Engineer: A tryptophan on a strand, with others of its kind nearby, is the landmark of this site on a NUDIX hydrolase from Actinomycetes.

The target sequence is: MSTQADGLEPWKIYGDRVVYDNPWVQLALVDVEPPGVARFEHHVVRLKRVAIAAVLDADDRVLMLWRYRFVPQSWGWELPGGIVDPGEDGLGAALREVEEETGWRPDHLDHVVTFQPMVGMVDSPHEVFVGQGATLVGAPEDGEEAGHVAWVPMSEILMLMAEGKLMGSGTLVALLHVLASRKQ

The starting minibinder, 69 residues long, is: SSEDDEYIINVLIRNIVRAIYRGDEALEQETIKQLARSQGWTEDEVTAMAEQYMRELPPDERAALERHR

Backbone model:
Amino acid sequence: MSTQADGLEPWKIYGDRVVYDNPWVQLALVDVEPPGVARFEHHVVRLKRVAIAAVLDADDRVLMLWRYRFVPQSWGWELPGGIVDPGEDGLGAALREVEEETGWRPDHLDHVVTFQPMVGMVDSPHEVFVGQGATLVGAPEDGEEAGHVAWVPMSEILMLMAEGKLMGSGTLVALLHVLASRKQ
Amino acid sequence: SSEDDEYIINVLIRNIVRAIYRGDEALEQETIKQLARSQGWTEDEVTAMAEQYMRELPPDERAALERHR
């Protein structure tokens, strides 16, 4: 068995072949060579860049959606967010998605972290934004699909997490980041 | 499920009640509309539910809402 030192270099990448492709998802097989391992094809799912926003109010509540997701076949709390469109940056997408999904316009948003939710096989950078203050400017554009819009007390977040009511890595990362930042 | 429906109805009623105590009329009215639409109820029916909820608040919960007015 080789030592750990032999396994510390980047994998070589020689190209890929697309197996499935549509406007939302690409499945590819990437020709890779880890250090000391023969070349093989490894799967990769290429998705879009996503922006997610935690918008807080003066009463320490966060703007959320109670939404049904068909993949887990469950209802759950999510932060507003969505795909970053071509020609748009993450901040622009976050502002647009909050207003579209909830009817609230944030006063501002600041980027706090970018992460990959399934780094070993999915390429989908998730940009997380946090802001204080918002103004109600309309109704959600997709009322039947957007779910229920509510302000949820931050004091309830850990309980909701323990109950399995928070859905999605973006929601968990953003809310845990907010909670952790308050201990500094 | 009926448990999931009851859960979100109670969350939204609490949001309405908190908005009333804060004098946040925009949030109050939008939440009433949202709940009414989602359940097929009138806005007056939702208002009555929120008013009933406020009448039945335990004293400690009422005091907490009043401290944040």
């Amino acid at each position: 068995m080789s030592t750990q030192a032999d396994g510390l270099e980047p994998w070589k990448i020689y190209g890929d072949r697309v197996v499935y492709d549509n406007p939302w998802v690409q499945l590819a097989l990437v020709d890779v060579e880890p250090p000391g391992v023969a070349r093989f094809e490894h799967h990769v799912v290429r998705l879009k860049r996503v922006a997610i926003a935690a918008v807080l109010d003066a009463d320490d509540r966060v703007l959320m959606l109670w939404r049904y997701r068909f993949v887990p076949q469950s209802w759950g709390w999510e932060l507003p967010g969505g795909i970053v469109d071509p020609g748009e940056d993450g901040l622009g997408a976050a502002l647009r998605e909050v207003e579209e999904e909830t009817g609230w316009r944030p006063d501002h948003l600041d980027h706090v972290v970018t992460f990959q939710p399934m780094v070993g096989m999915v390429d989908s950078p998730h940009e997380v934004f946090v802001g204080q203050g918002a103004t109600l400017v309309g109704a959600p554009e997709d009322g039947e699909e957007a779910g229920h819009v509510a302000w949820v007390p931050m004091s309830e977040i850990l309980m909701l997490m323990a109950e399995g009511k928070l859905m999605g890595s973006g929601t968990l990362v953003a809310l845990l980041h907010v909670l952790a930042s308050r201990k500094q | 499920s009926s448990e999931d429906d009851e859960y979100i109805i109670n969350v939204l009623i609490r949001n309405i009640v908190r908005a009333i105590y804060r004098g946040d009329e925009a949030l109050e009215q939008e939440t009433i509309k949202q709940l009414a639409r989602s359940q097929g109820w009138t806005e007056d029916e939702v208002t009555a539910m929120a008013e009933q909820y406020m009448r039945e608040l335990p004293p400690d919960e009422r005091a907490a809402l009043e401290r944040h007015r």

How do they meet?

Analyst: Every structure here is computed, and every verdict on binding comes from prediction rather than measurement. Binder helix 1 runs from that tryptophan, the target's Trp77, toward its Asp59 and Arg61. Helix 2 lies against target Trp104, Leu136 and His148. Each mutant is compared with the template, the best design so far.

Engineer: Binder Tyr7, on helix 1, rests against target Trp66, Trp77 and Lys165 and hydrogen-bonds to Trp77. What does Y7I do?

Analyst: It is predicted to bind far worse. No reliable pose emerges, but isoleucine lacks both the ring and the polar group, and either loss could matter.

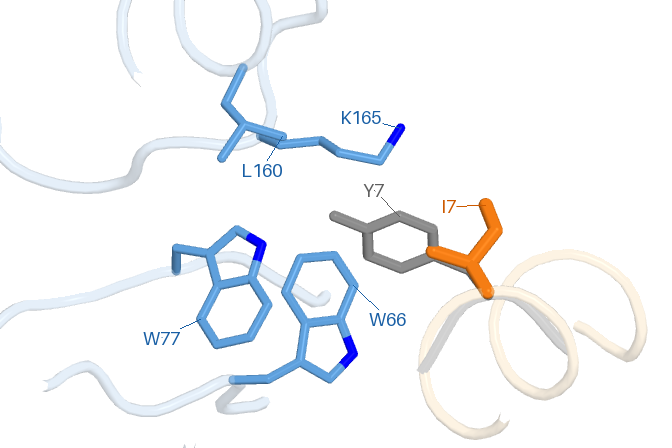
Y7I overlaid on the template's pose, with the old side chain gray, the new one orange, and target Trp66, Trp77 and Lys165 blue. These views use one predicted model apiece and draw its polar contacts as dashes; a bond that most other predictions lack is treated as absent in the text.

Engineer: And Y7F, at the same tryptophans?

Analyst: It also underperforms badly in silico and cannot be placed with confidence. Only the hydroxyl is missing, which suggests that this position needs a hydrogen-bonding group.

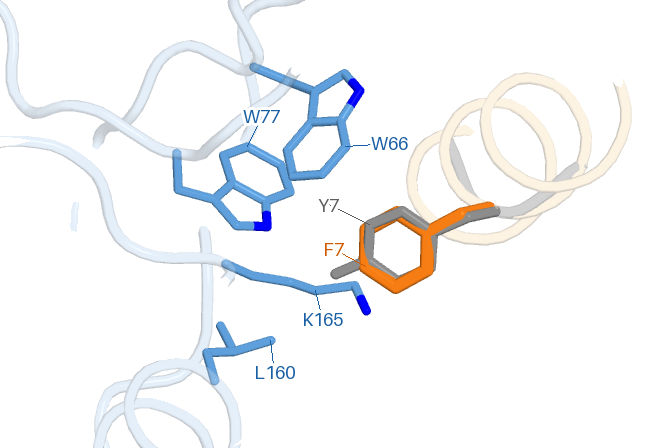
Y7F overlaid on the template's pose beside target Trp66 and Trp77.

Engineer: What about Y7E with I8M? Binder Ile8 touches target Trp66, Trp77 and His148.

Analyst: The pair is predicted to impair binding severely, and its pose is uncertain. Losing tyrosine is the likelier cause given the previous mutants, though the substitutions are not separated.

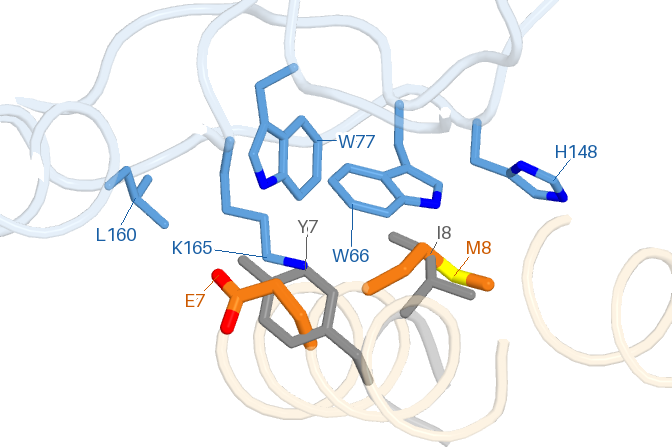
Y7E and I8M with target Trp66, Trp77 and His148.

Engineer: On helix 2, binder Leu27 leans on target Trp104 and Trp151. How does L27E fare?

Analyst: It is predicted to bind far better and becomes the template. Glu27 keeps the Trp151 contact and forms a salt bridge with target Arg61, while binder Arg18 gains one with target Asp59. The acid probably offsets the positive charge crowded around Arg61.

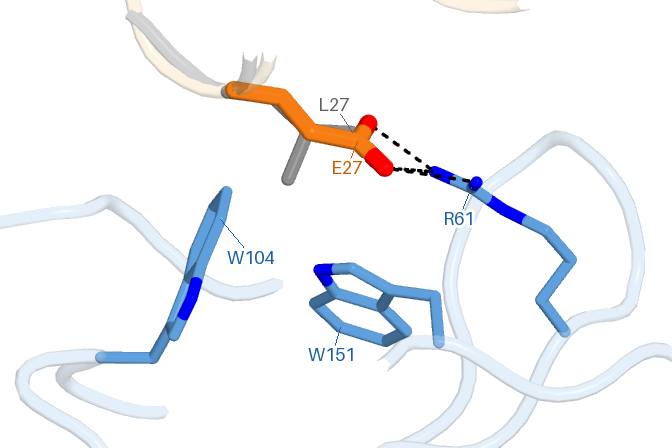
L27E with target Arg61, Trp104 and Trp151.

Engineer: Binder Arg14 forms a salt bridge with target Glu156, and binder Gln34 touches target His148 and bonds to the Val149 backbone. What follows from R14N with Q34E?

Analyst: Predicted binding is about the same, so the template stays. The bridge and backbone bond go, but Glu34 hydrogen-bonds to His148 and binder Asp4 pairs with target Lys165. Gains may balance losses.

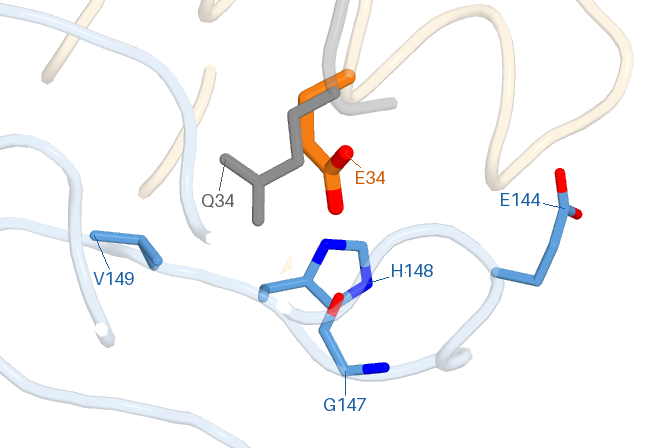
Q34E with target His148 and Val149.

Engineer: Binder Glu27 has its contacts with target Arg61 and Trp151. What about E27Y?

Analyst: That is predicted to destabilize the complex greatly. Tyrosine lies against target Trp104 and Trp151, as leucine does, but the Arg61 bridge disappears, as does binder Arg14's bridge. Packing seems a poor substitute for a polar partner to Arg61.

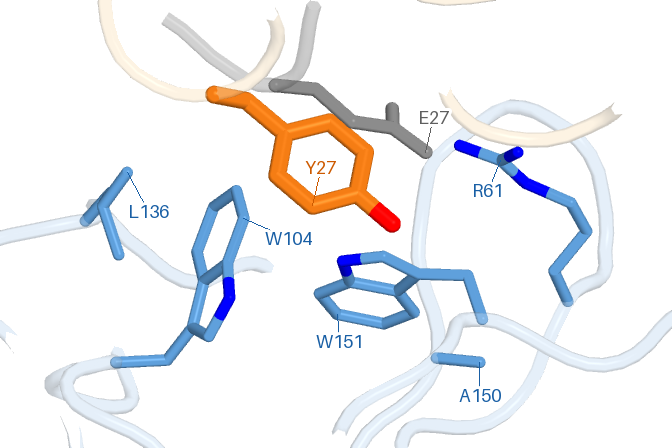
E27Y with target Arg61, Trp104 and Trp151.

Engineer: Take I8R with L12F. Binder Ile8 sits on target Trp66, Trp77 and His148, while binder Leu12 only grazes target His148 through Ala150.

Analyst: The mutant comes out level in silico and is not kept. Arg8 still meets both tryptophans and bonds to the target's Gly147 backbone, and Phe12 touches target Gly147 and Ala150. Both positions appear to have room for larger side chains.

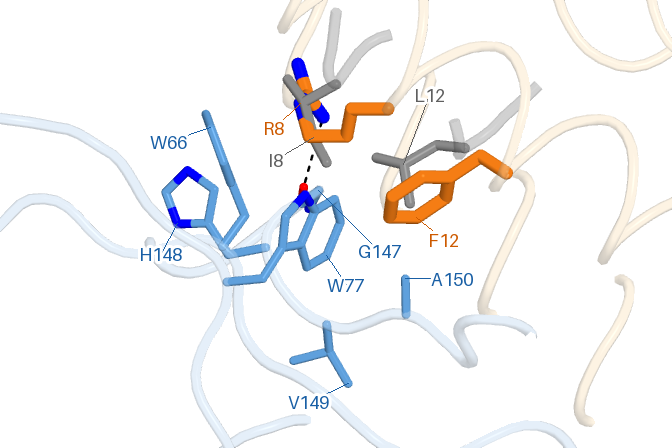
I8R and L12F with target Trp66, Trp77, Gly147 and Ala150.

Engineer: And Y7H with E30A? Binder Tyr7 bonds to target Trp77, and Glu30, on helix 2, touches target Leu136.

Analyst: This mutant outperforms the template in silico, and both substitutions carry forward. His7 keeps tyrosine's contacts, hydrogen bond included, Ala30 hardly reaches Leu136, and binder Asp4 gains contact with target Trp66. That fits a need for a hydrogen-bonding ring at position 7, though neither substitution can be credited alone.

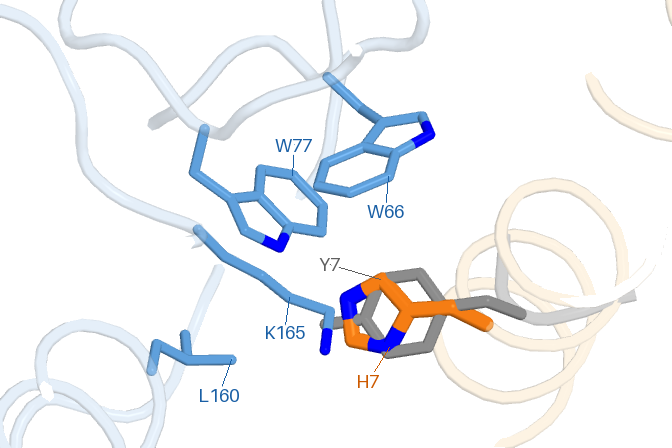
Y7H with target Trp66, Trp77 and Lys165.

Engineer: Next is I8M with R18H. Binder Ile8 meets target Trp66, Trp77 and His148, and binder Arg18 bridges to target Asp59 while lying close to Arg61.

Analyst: The pair is predicted to improve binding and becomes the template. Met8 touches Trp66 and His148, and His18 hydrogen-bonds to both Asp59 and Arg61. Relief of repulsion between the arginines is plausible, but methionine may contribute too.

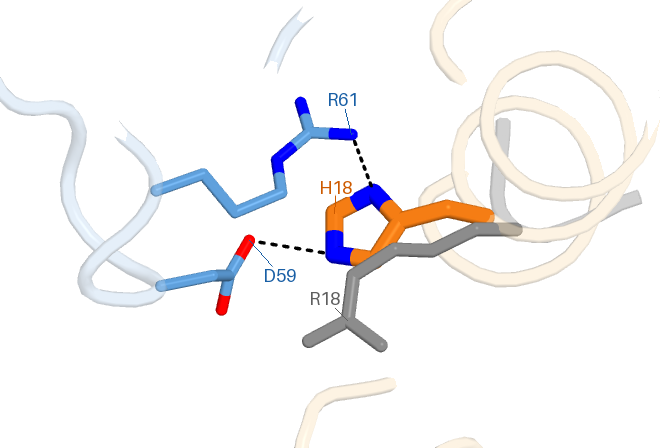
R18H with target Asp59 and Arg61.

Engineer: What of H18L with R22P? Binder His18 has those hydrogen bonds, and binder Arg22 forms a salt bridge with target Asp59.

Analyst: Predicted binding is far worse, with no dependable pose. Leucine's side chain cannot hydrogen-bond, while proline removes a charge and may distort helix 1. Either could be responsible.

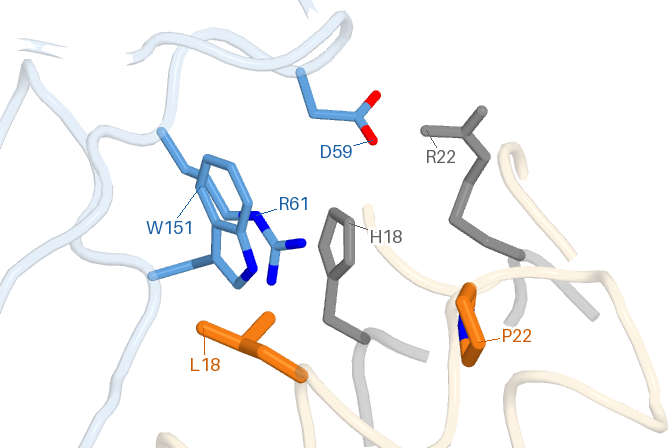
H18L and R22P overlaid on the template's pose near target Asp59 and Arg61.

Engineer: Binder Glu27 now pairs with target Arg61 and touches Trp104. What does E27Q do?

Analyst: It leaves predicted binding essentially unchanged, and Glu27 stays. Glutamine hydrogen-bonds to Arg61 and still touches Trp104, so a neutral partner apparently suffices in this template.

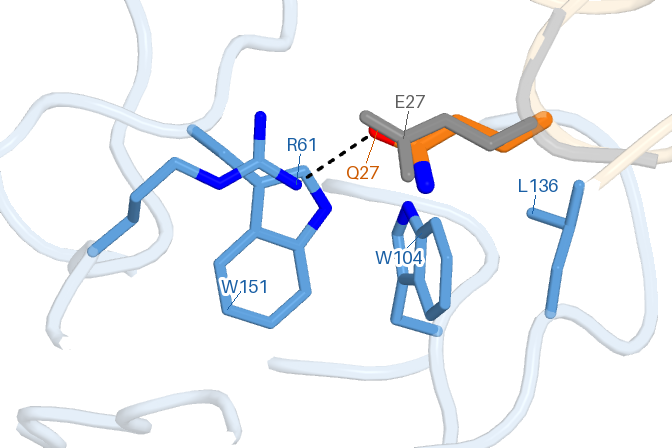
E27Q with target Arg61 and Trp104.

Engineer: Suppose that same glutamate takes E27K, along with V11E. Binder Val11 rests on target Trp77.

Analyst: The mutant underperforms by a wide margin in silico. Glu11 keeps the Trp77 contact but lies near target Glu156, and Lys27 lies near target Arg61. Like charges probably repel at one or both places.

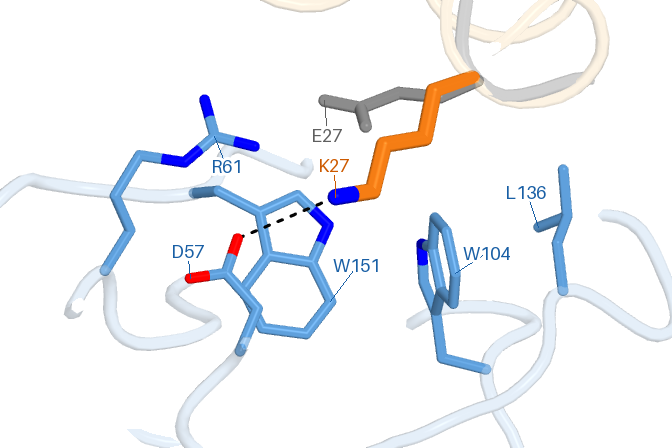
E27K with target Arg61, Trp104 and Trp151.

Engineer: How about M8I with N15H? Binder Met8 touches target Trp66 and His148. Binder Asn15 fits against target Ala150 and Trp151, bonding to the latter's backbone.

Analyst: Together they are predicted to destabilize the complex sharply, leaving no trustworthy pose. Earlier templates accommodate Ile8, so suspicion falls on histidine, which may be too bulky for asparagine's place.

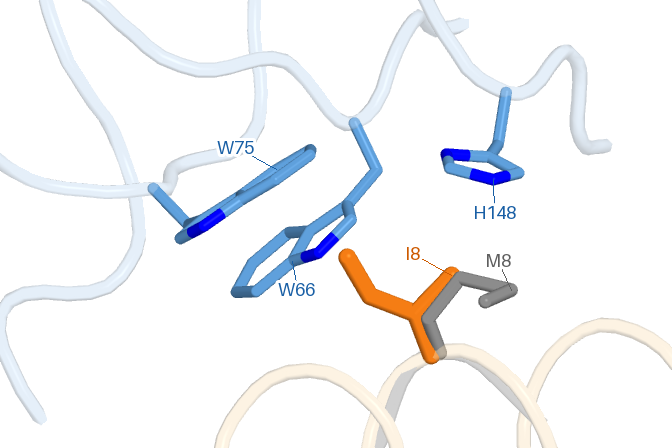
M8I overlaid on the template's pose near target Trp66, Trp75 and His148.

Engineer: And N15Q with E27V, changing the binder's partners for the target's Trp151 backbone and Arg61?

Analyst: This one is predicted to bind much worse. Gln15 keeps the backbone bond but loses its packing against Trp151, and Val27 touches target Trp104 without engaging Arg61. Leaving Arg61 without that partner fits the earlier pattern, though the longer amide may also cost something.

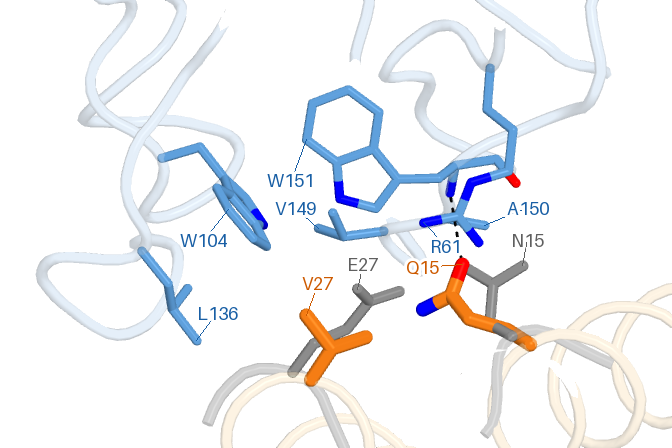
N15Q and E27V with target Arg61, Trp104, Ala150 and Trp151.

Engineer: Consider V11F with A26E. Binder Val11 contacts target Trp77, and Ala26, on helix 2, just brushes target Leu136.

Analyst: There is no clear difference in silico, and the template stands. Phe11 reaches target Val152 and Leu160 as well as Trp77, while Glu26 stays peripheral. The contacts don't explain why the added packing brings no gain.

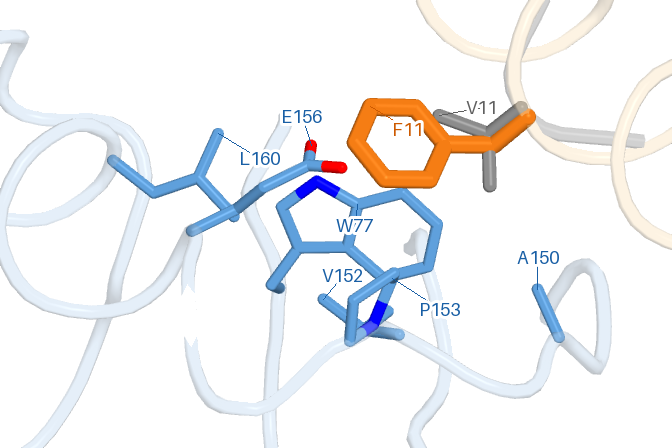
V11F with target Trp77, Val152 and Leu160.

Engineer: What about L12F with H18Q? Binder Leu12 lies on target His148 and Ala150, and binder His18 bonds to target Asp59 and Arg61.

Analyst: They are predicted to impair binding heavily. Phe12 adds contact with target Val149, but Gln18 bonds only to Arg61, and binder Arg22 now sits near that like charge. Since Phe12 is tolerated alongside I8R, losing histidine's hold on Asp59 is the likelier cause.

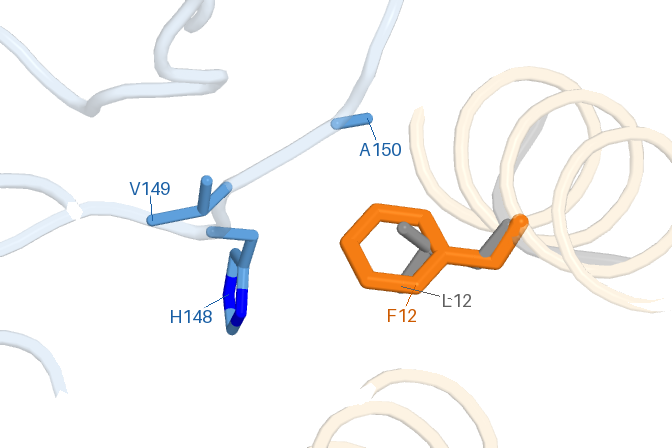
L12F with target His148, Val149 and Ala150.

Engineer: And N15D with A26L? Binder Asn15 bonds to the target's Trp151 backbone, while binder Ala26 scarcely meets target Leu136.

Analyst: The mutant underperforms in silico. Asp15 keeps asparagine's contacts and adds a salt bridge with target Arg61, and Leu26 remains marginal, so the contacts don't account for it. Partly burying a charge may carry a cost.

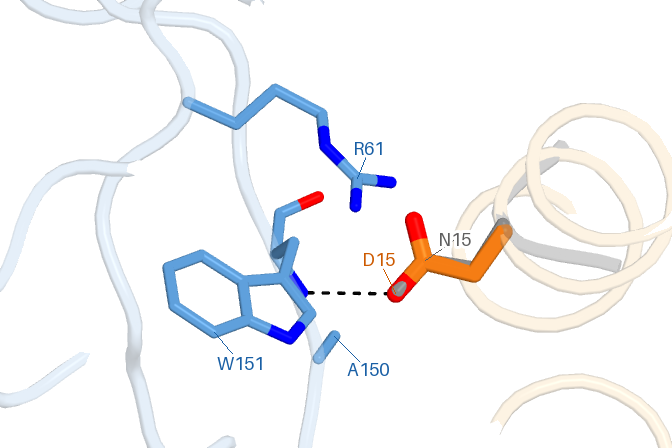
N15D with target Arg61, Ala150 and Trp151.

Engineer: Binder Ser38, on helix 2, skims target His148. What does S38N do?

Analyst: Predicted binding holds steady, so Ser38 stays. Asn38 rests on His148 and hydrogen-bonds to it, but binder His18 loses its bond to target Arg61, perhaps cancelling the benefit.

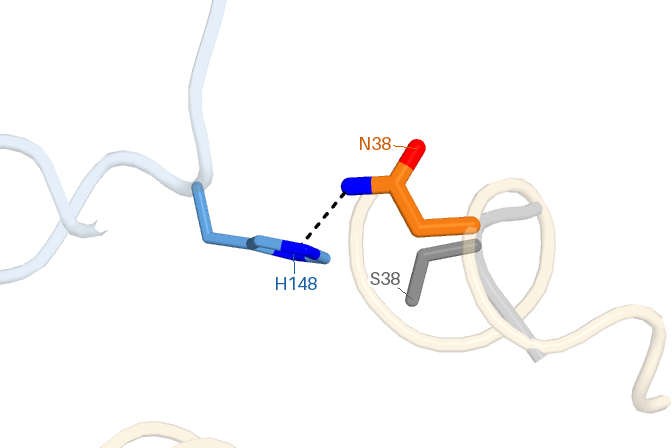
S38N with target His148.

Engineer: Which design is best overall?

Analyst: The template carrying Y7H, I8M, R18H, L27E and E30A. It is predicted to bind far better than the start, with a confidently modelled interface.

Its sequence is: SSEDDEHMINVLIRNIVHAIYRGDEAEEQATIKQLARSQGWTEDEVTAMAEQYMRELPPDERAALERHR

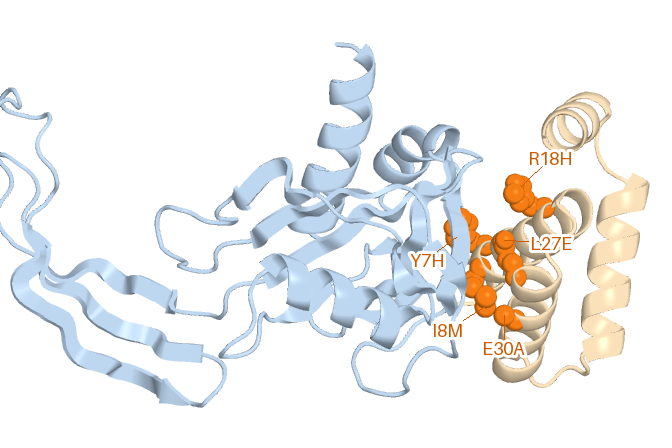
The final complex, with the target pale blue, the binder pale orange, and side chains that differ from the start as orange spheres.

Engineer: So what does this target want from a binder?

Analyst: The predictions favor a ring that can hydrogen-bond, histidine or tyrosine, at binder position 7, against target Trp66 and Trp77. They also favor glutamate or glutamine at 27, facing target Arg61. On the less direct evidence of paired substitutions, they prefer histidine at 18, spanning target Asp59 and Arg61, and asparagine at 15, on the target's Trp151 backbone. Binder positions 8, 11 and 12 supply packing and seem to accept larger side chains, while Arg22 adds a salt bridge to target Asp59.

They disfavor purely hydrophobic side chains at 7 or 27, tyrosine at 27, and probably proline in helix 1 or like charges beside target Arg61 and Glu156. Extra contacts alone are no assurance of better predicted binding.